# Mutations in a minibinder against bacterial arsenate reductase

A protein surface crowded with arginine and lysine poses a difficult chemical problem. Its side chains are long, flexible and well hydrated, so a binder must compensate for the water it displaces and the motion it restricts. The site considered here, on bacterial arsenate reductase, presented such a surface, largely on loops, to a helical minibinder of 92 residues.

Target sequence: MSVTIYHNPRCSKSRAALQLLKENGIECEVVEYLKSPPSAERLDAIIRLLGMEPRALMRKNEAPYKTENLADQSLSREQLIAAMIKNPVLIERPIVFTETGATLGRPPENVLQTPGLHD

Starting binder sequence: NEYEDQELTTEQYNAIDARVAELMREMGIFEELAEAEDEDDRLAKIKANLEPIKERIFEEMGISRATLNELASELVDDMKDAFEAWEKALNQ

This is the structural model for those sequences.
């Protein structure tokens, strides 16, 4: 079962999560989502695996959150996901996922609880 | 082949993270952030302390000001994380 980390090398929690995976002998595909953002379908699936609402995954101190009025409760799930694809800086990180589960590495130790890490 | 700004090593990024927390302690920033009225006020206080911290890192580690400006969002995150850790330790 493949393991993927959505990684930002500039983010301390993202580096800590990757290091924890390495220390635990877990090989993973490292994806720099700021350069290679996911499709809307992929992000939707990841958010469902996380068990989160889309807005909860958003970095609310990033400029696009205000300039695109993303606090507006009338925005649909599809619109919120599209905003994150358009503005990948909005996506909280790191995210570790497999076919069966996902975790947000905040704190970084959470990534070790991702379903399917060893399968 | 067009590269963006300076690419830092993992070790350099980790050293920056460690140094930010130390600087916040030295400069009394943790106590300042604890006095914030709300999250918006705390964020404003973090941003106000960002330039002094970048200058110290430039002076001590030789990381260019241009690179530090590109890291601004991550440095804000680091300061928030360090404050949360500091606050948690006080409640232990």

All structures and effects on binding came from calculation rather than experiment. Each variant was compared with the baseline, the best design up to that point, and its mutations were carried forward only if it ranked higher.

## D17Y and S73K

Binder D17, on helix 1, formed a salt bridge with target R15, while S73, on helix 4, hydrogen-bonded to target R59 and E62. Replacing them with tyrosine and lysine was predicted to impair binding. The variant could not be placed reliably, although repulsion between the lysine and target R59 was one possible cause.

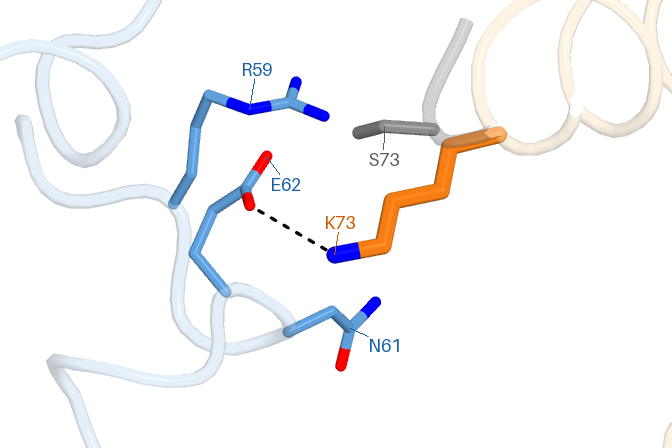
S73K beside target R59, N61 and E62, with the old side chain in gray, the new one in orange and target residues in blue. Here and below, any dashes link polar atoms that lie close in one sampled model; the text goes by what most predictions agree on, which may be fewer bonds.

## L43E and E74D

L43E altered a helix 3 residue with no persistent target contact, and E74D shortened a helix 4 glutamate that hydrogen-bonded to target N8 and lay against R10. The modelled interface was about as good as before, so the baseline stood. Binder E43 grazed target N61, while D74 stayed against target R10 and exchanged the N8 bond for a salt bridge with R93, perhaps an even trade.

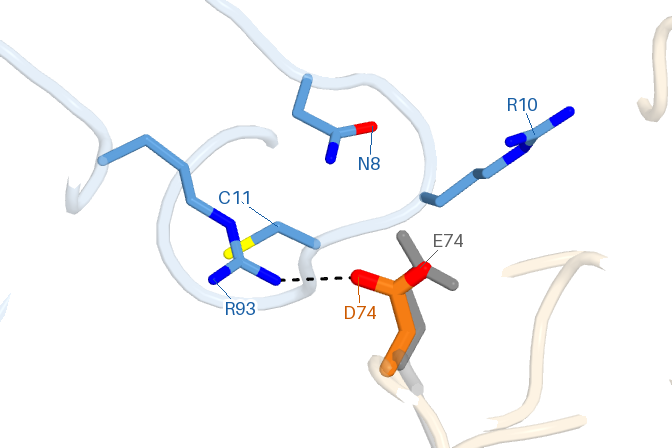
E74D with target N8, R10, C11 and R93.

## E74R and D77N

Binder E74, the partner of target N8 and R10, became arginine, while D77, which bridged target R59 and R93 from helix 4, became asparagine. The calculation strongly disfavored this pair and gave no dependable binding geometry. Removing two negative charges and adding a positive one probably left the helix poorly matched to the target's arginines.

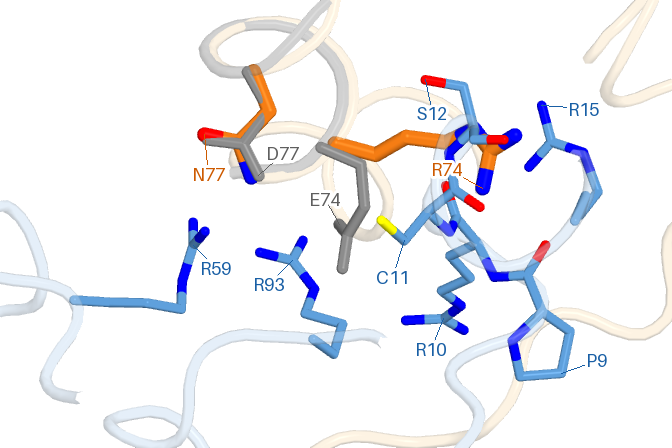
E74R and D77N, laid onto the earlier design's pose, near target R10, C11, R59 and R93.

## S73A and D78H

S73A removed the hydroxyl that bonded to target R59 and E62, and D78H replaced a helix 4 aspartate hydrogen-bonded to target S12. Predicted binding diminished sharply. No trustworthy complex emerged, so the loss of both sets of hydrogen bonds remained only a likely explanation.

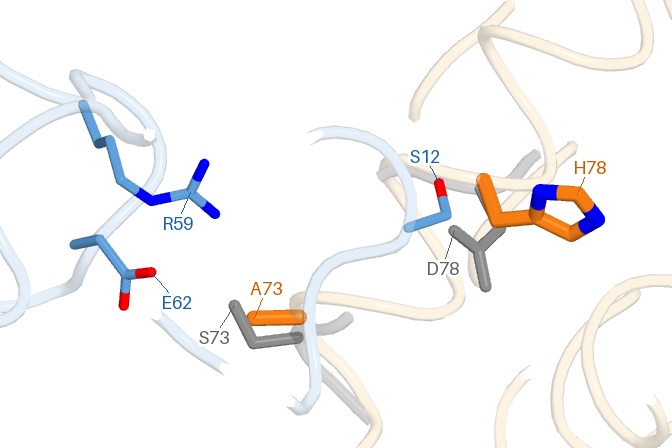
S73A and D78H with target S12, R59 and E62.

## Y13L and N14F

On helix 1, binder Y13 rested against target P9, R10 and R15 and made a backbone hydrogen bond with R15, to which binder N14 also bonded. With leucine and phenylalanine in their respective places, the modelled interface deteriorated.

L13 retained only the contacts with target R15, and F14 scarcely reached that residue. New contacts elsewhere, including salt bridges from binder D5 to target R10 and from binder D77 to target R106, apparently could not repay the lost packing and hydrogen bond.

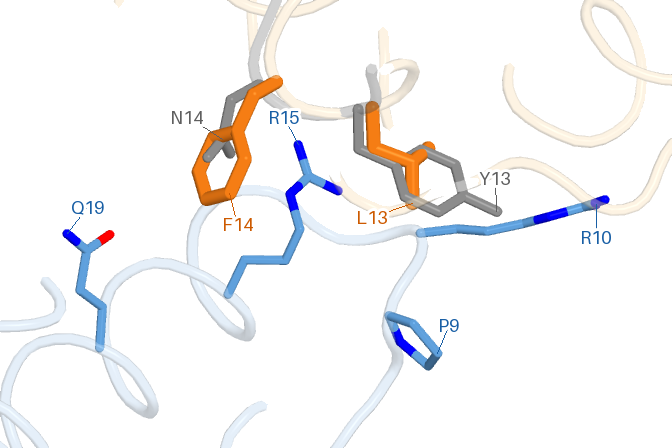
Y13L and N14F with target P9, R10, R15 and Q19.

## D17A and E70A

Alanine replaced both binder D17, the salt-bridge partner of target R15, and E70, a helix 4 residue that only brushed target R10. The calculation strongly favored this variant, which became the baseline.

Both alanines made only marginal contact, and binder S73 lost its hydrogen bonds. Target R10, however, gained salt bridges from binder D5 and E7 and a hydrogen bond from binder Y13. Smaller side chains may have let the binder settle more closely around that arginine, though neither mutation could be credited alone.

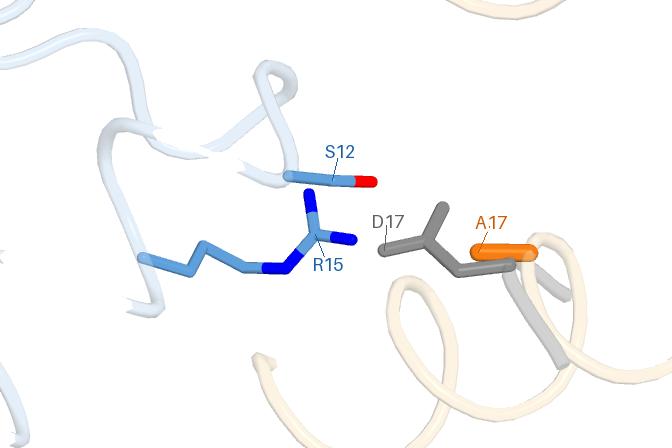
D17A with target S12 and R15.

## L43M and D81E

Binder L43, now lightly touching target N61, became methionine, while D81, salt-bridged to target K13 from helix 4, was lengthened to glutamate. These mutations were predicted to impair binding severely.

M43 packed against target N61, and E81 kept the bridge while adding packing against target K13, so the local contacts did not explain the result. Elsewhere, binder S73 regained its bond to target E62 and binder E7 lost its bridge to target R10, possibly reflecting a shift of the whole binder.

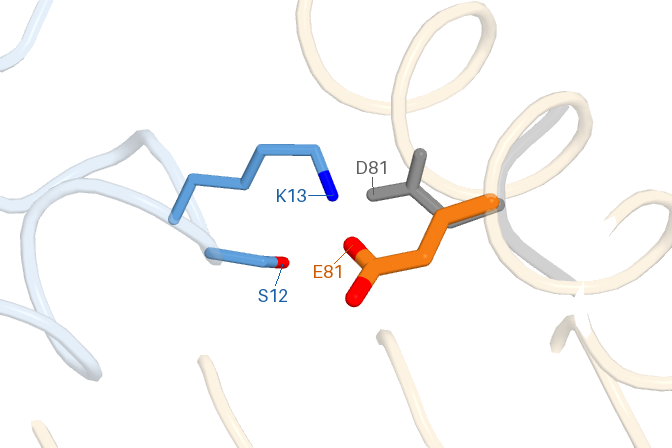
D81E with target S12 and K13.

## L71M and E74Y

L71M and E74Y changed two helix 4 residues that lay against target R10. In this baseline, E74 also bonded to target N8 and formed a salt bridge with R93. The modelled interface improved, and both mutations were carried forward.

M71 remained against target R10. Y74 gave up the bridge but kept the hydrogen bond and packed against target N8, R10 and C11, while binder Q6 gained a backbone hydrogen bond with target R10. Either the flexible methionine or the broad aromatic ring could have refined the fit.

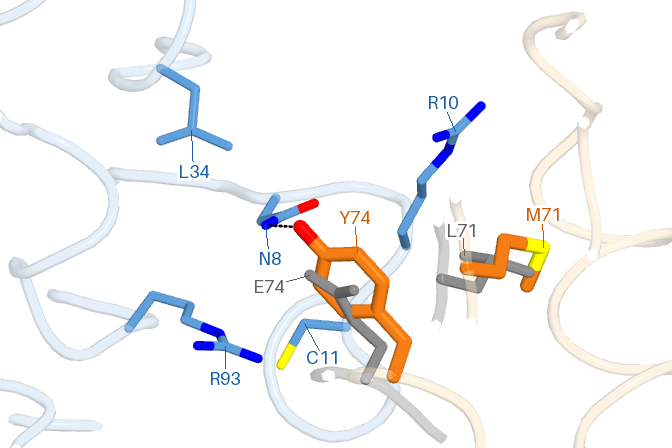
E74Y and L71M with target N8, R10, C11, L34 and R93.

## D78K and D81E

Lysine replaced binder D78, which bonded to target S12, and glutamate replaced binder D81, which paired with target K13. The combination was heavily disfavored by the calculation, and its position on the target was uncertain. Charge reversal so near target K13 was a plausible cause, although D81E had already appeared in another poorly ranked variant.

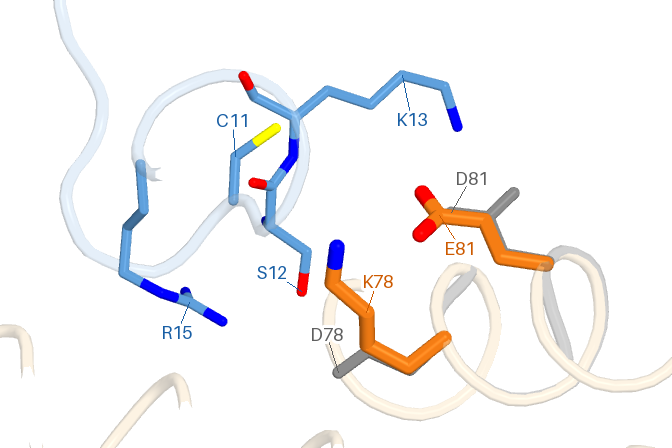
D78K and D81E, laid onto the earlier design's pose, with target C11, S12, K13 and R15.

## E7Y and D81L

E7Y changed a binder loop residue that by now only skimmed target P9 and R10, while D81L removed the charge paired with target K13. A large loss of binding was predicted.

Y7 hydrogen-bonded to target E32 and leaned on K35, and binder T10 and N14 gained contacts. L81, however, merely grazed target S12. Also lost were binder Y13's backbone bond to target R15, M71's packing against target R10 and D77's bridge to target R59. The binder seemed to have traded central interactions for less useful peripheral ones.

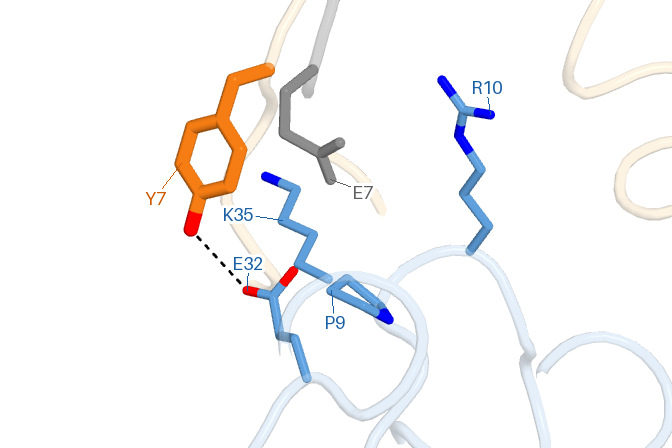
E7Y with target P9, R10, E32 and K35.

## A44R and Y74E

A44R placed arginine at a helix 3 position without lasting target contact. Y74E restored glutamate where tyrosine had bonded to target N8 and packed against N8, R10 and C11. The pair was predicted to boost binding and formed the new baseline.

E74 kept the hydrogen bond and the packing against target R10 and C11, and recovered the bridge to R93. Binder S73 again bonded to target R59 and E62. Since R44 made no stable contact, the restored polar network was the more visible explanation, but an indirect effect of the arginine remained possible. The earlier gain may therefore have owed more to L71M than to the tyrosine.

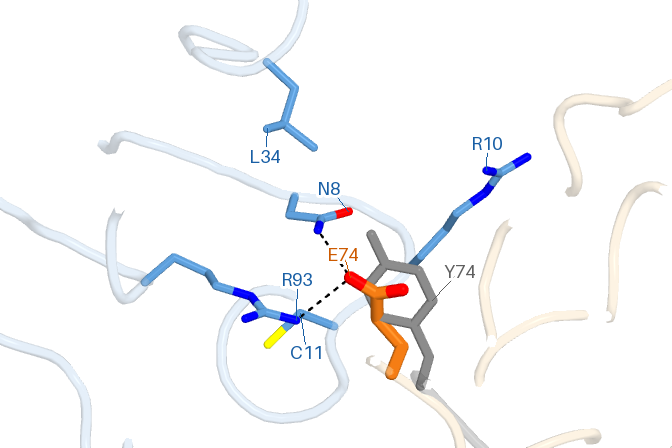
Y74E with target N8, R10, C11, L34 and R93.

## D5N and D81S

D5N and D81S neutralized two binder aspartates, one bridging from a loop to target R10 and the other from helix 4 to target K13. The calculation disfavored the change. N5 had no lasting contact, S81 held target K13 through a hydrogen bond only, and binder Q6 lost its backbone bond. Neutral polar groups were apparently inadequate substitutes for one or both charges.

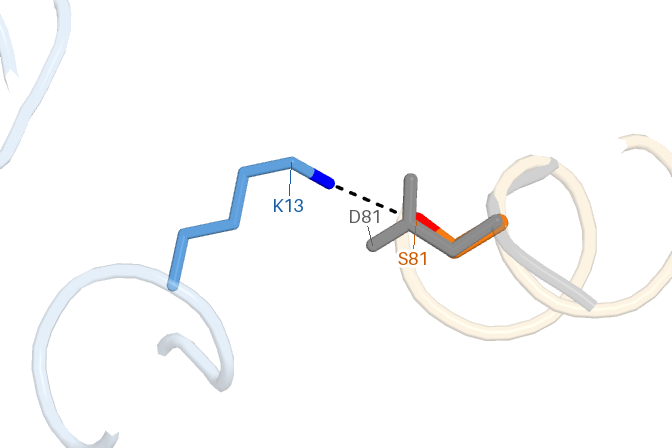
D81S with target K13.

## L43T and S73K

Threonine replaced binder L43, at the fringe of target N61, and lysine replaced binder S73, which bonded to target R59 and E62. The modelled interface deteriorated. T43 made no consistent contact, K73 lay against target N61 and E62 without the serine's hydrogen bonds, and binder D77 lost its bridges to target R59 and R93. A long cation here probably disturbed the neighboring charge network.

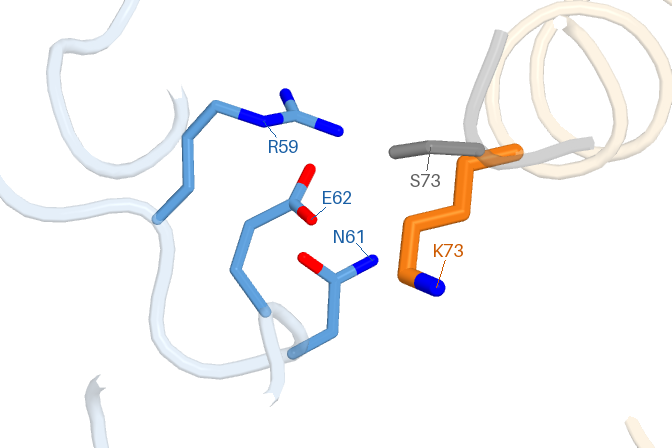
S73K with target R59, N61 and E62.

## Y13F and D77E

Y13F removed the hydroxyl from a binder residue that contacted target P9, R10 and R15 and hydrogen-bonded to R10. D77E extended the acid bridging target R59 and R93. Together they were predicted to diminish binding greatly.

F13 preserved the packing and backbone bond but lost the hydrogen bond to target R10. E77 kept both bridges and added one to target R106, yet came close to the like charge of target E92. Binder Q6 and S73 also lost their bonds to target R10 and R59, respectively. Repulsion and missing hydrogen bonds may have outweighed the extra bridge.

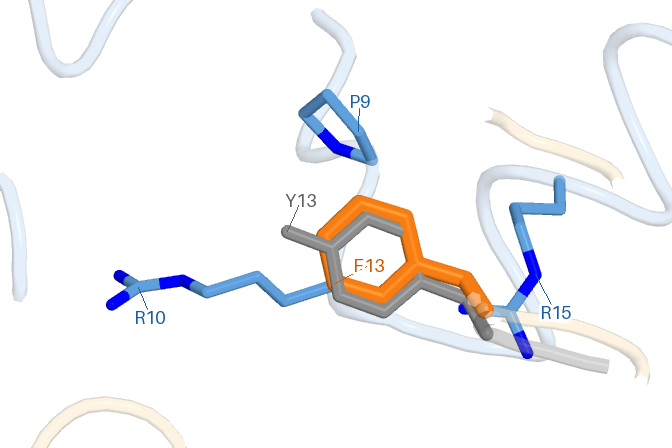
Y13F with target P9, R10 and R15.

## L43I and A70M

Binder L43 and A70, in glancing contact with target N61 and R10 respectively, became isoleucine and methionine. This variant was disfavored by the calculation. I43 had no regular contact, M70 still only brushed target R10, and binder Q6 lost its backbone bond to that arginine. Added bulk at position 70 may have interfered, but these small differences offered no firm explanation.

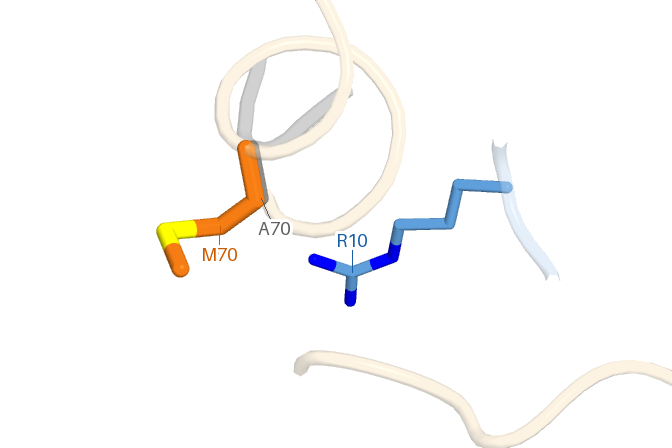
A70M with target R10.

## D78F and K80Q

On helix 4, D78F replaced the hydrogen-bond partner of target S12, and K80Q changed a lysine that hardly reached target N61. Predicted binding fell steeply, and no reliable arrangement of the complex was found. The bulky phenylalanine, unable to reproduce the aspartate's hydrogen bond, seemed the likelier cause.

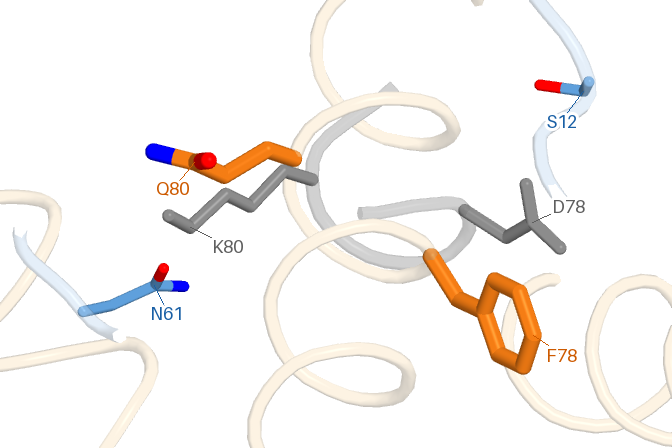
D78F and K80Q with target S12 and N61.

## T10V and D78F

Binder T10, on helix 1 and in faint contact with target R15, became valine, while D78F again removed the partner of target S12. The calculation strongly disfavored the variant and could not position it with confidence. Every variant lacking binder D78 had behaved this way, whatever the accompanying mutation, which suggested a need for the aspartate even though it was never changed alone.

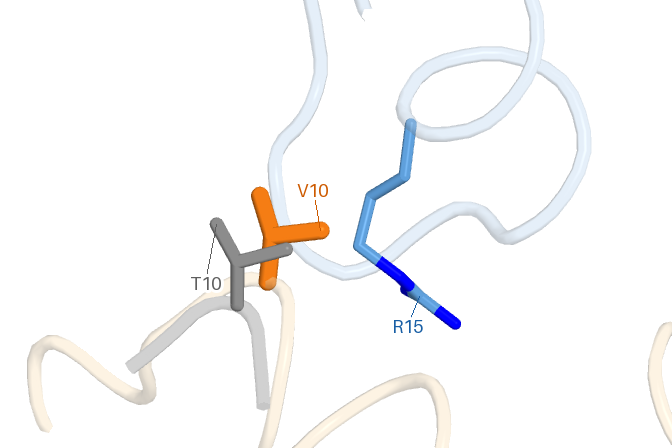
T10V, laid onto the earlier design's pose, with target R15.

## The final design and the preferences of the site

The best design was the baseline established by A44R and Y74E. It differed from the start by D17A, A44R, E70A and L71M, with position 74 back at glutamate. The calculation favored it strongly over the starting design and modelled its interface with confidence.

Final binder sequence: NEYEDQELTTEQYNAIAARVAELMREMGIFEELAEAEDEDDRLRKIKANLEPIKERIFEEMGISRATLNAMASELVDDMKDAFEAWEKALNQ

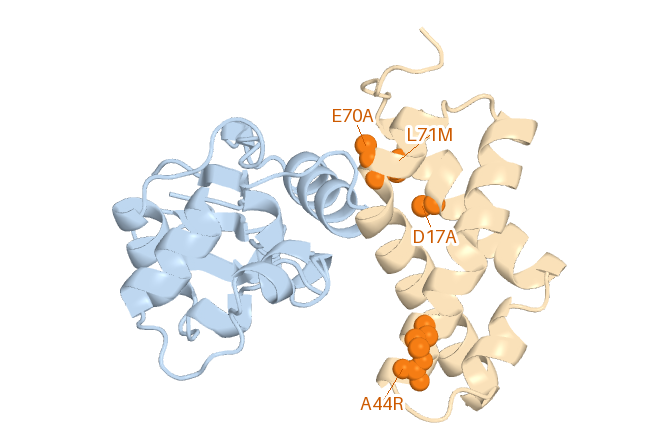
The final complex, with the target in pale blue, the binder in pale orange and side chains that differ from the start as orange spheres.

The predictions favored a binder with a closely fitted, acidic face on helix 4. Binder D77 bridged target R59 and R93, D78 bonded to target S12, and D81 paired with target K13. Aspartate appeared best at all three, since even variants carrying glutamate at 77 or 81 ranked far lower. A small hydroxyl suited position 73, beside target R59 and E62. Position 74 was more tolerant, accommodating aspartate or tyrosine, although glutamate combined the bond to target N8 with the bridge to R93.

The favored designs also surrounded target R10, using an acid at binder position 5, a backbone bond from Q6, methionine packing at 71 and tyrosine at 13. That tyrosine and binder N14 also held target R15. Alanines at 17 and 70 were jointly preferred to the original acids, so negative charge appeared useful only where it was well placed.

Because mutations came in pairs, these individual preferences remained inferences. On that basis, the predictions argued against positive charge at binder positions 73, 74 or 78, against replacing Y13 or the interface aspartates of helix 4, and against gaining peripheral contacts at the expense of this central network.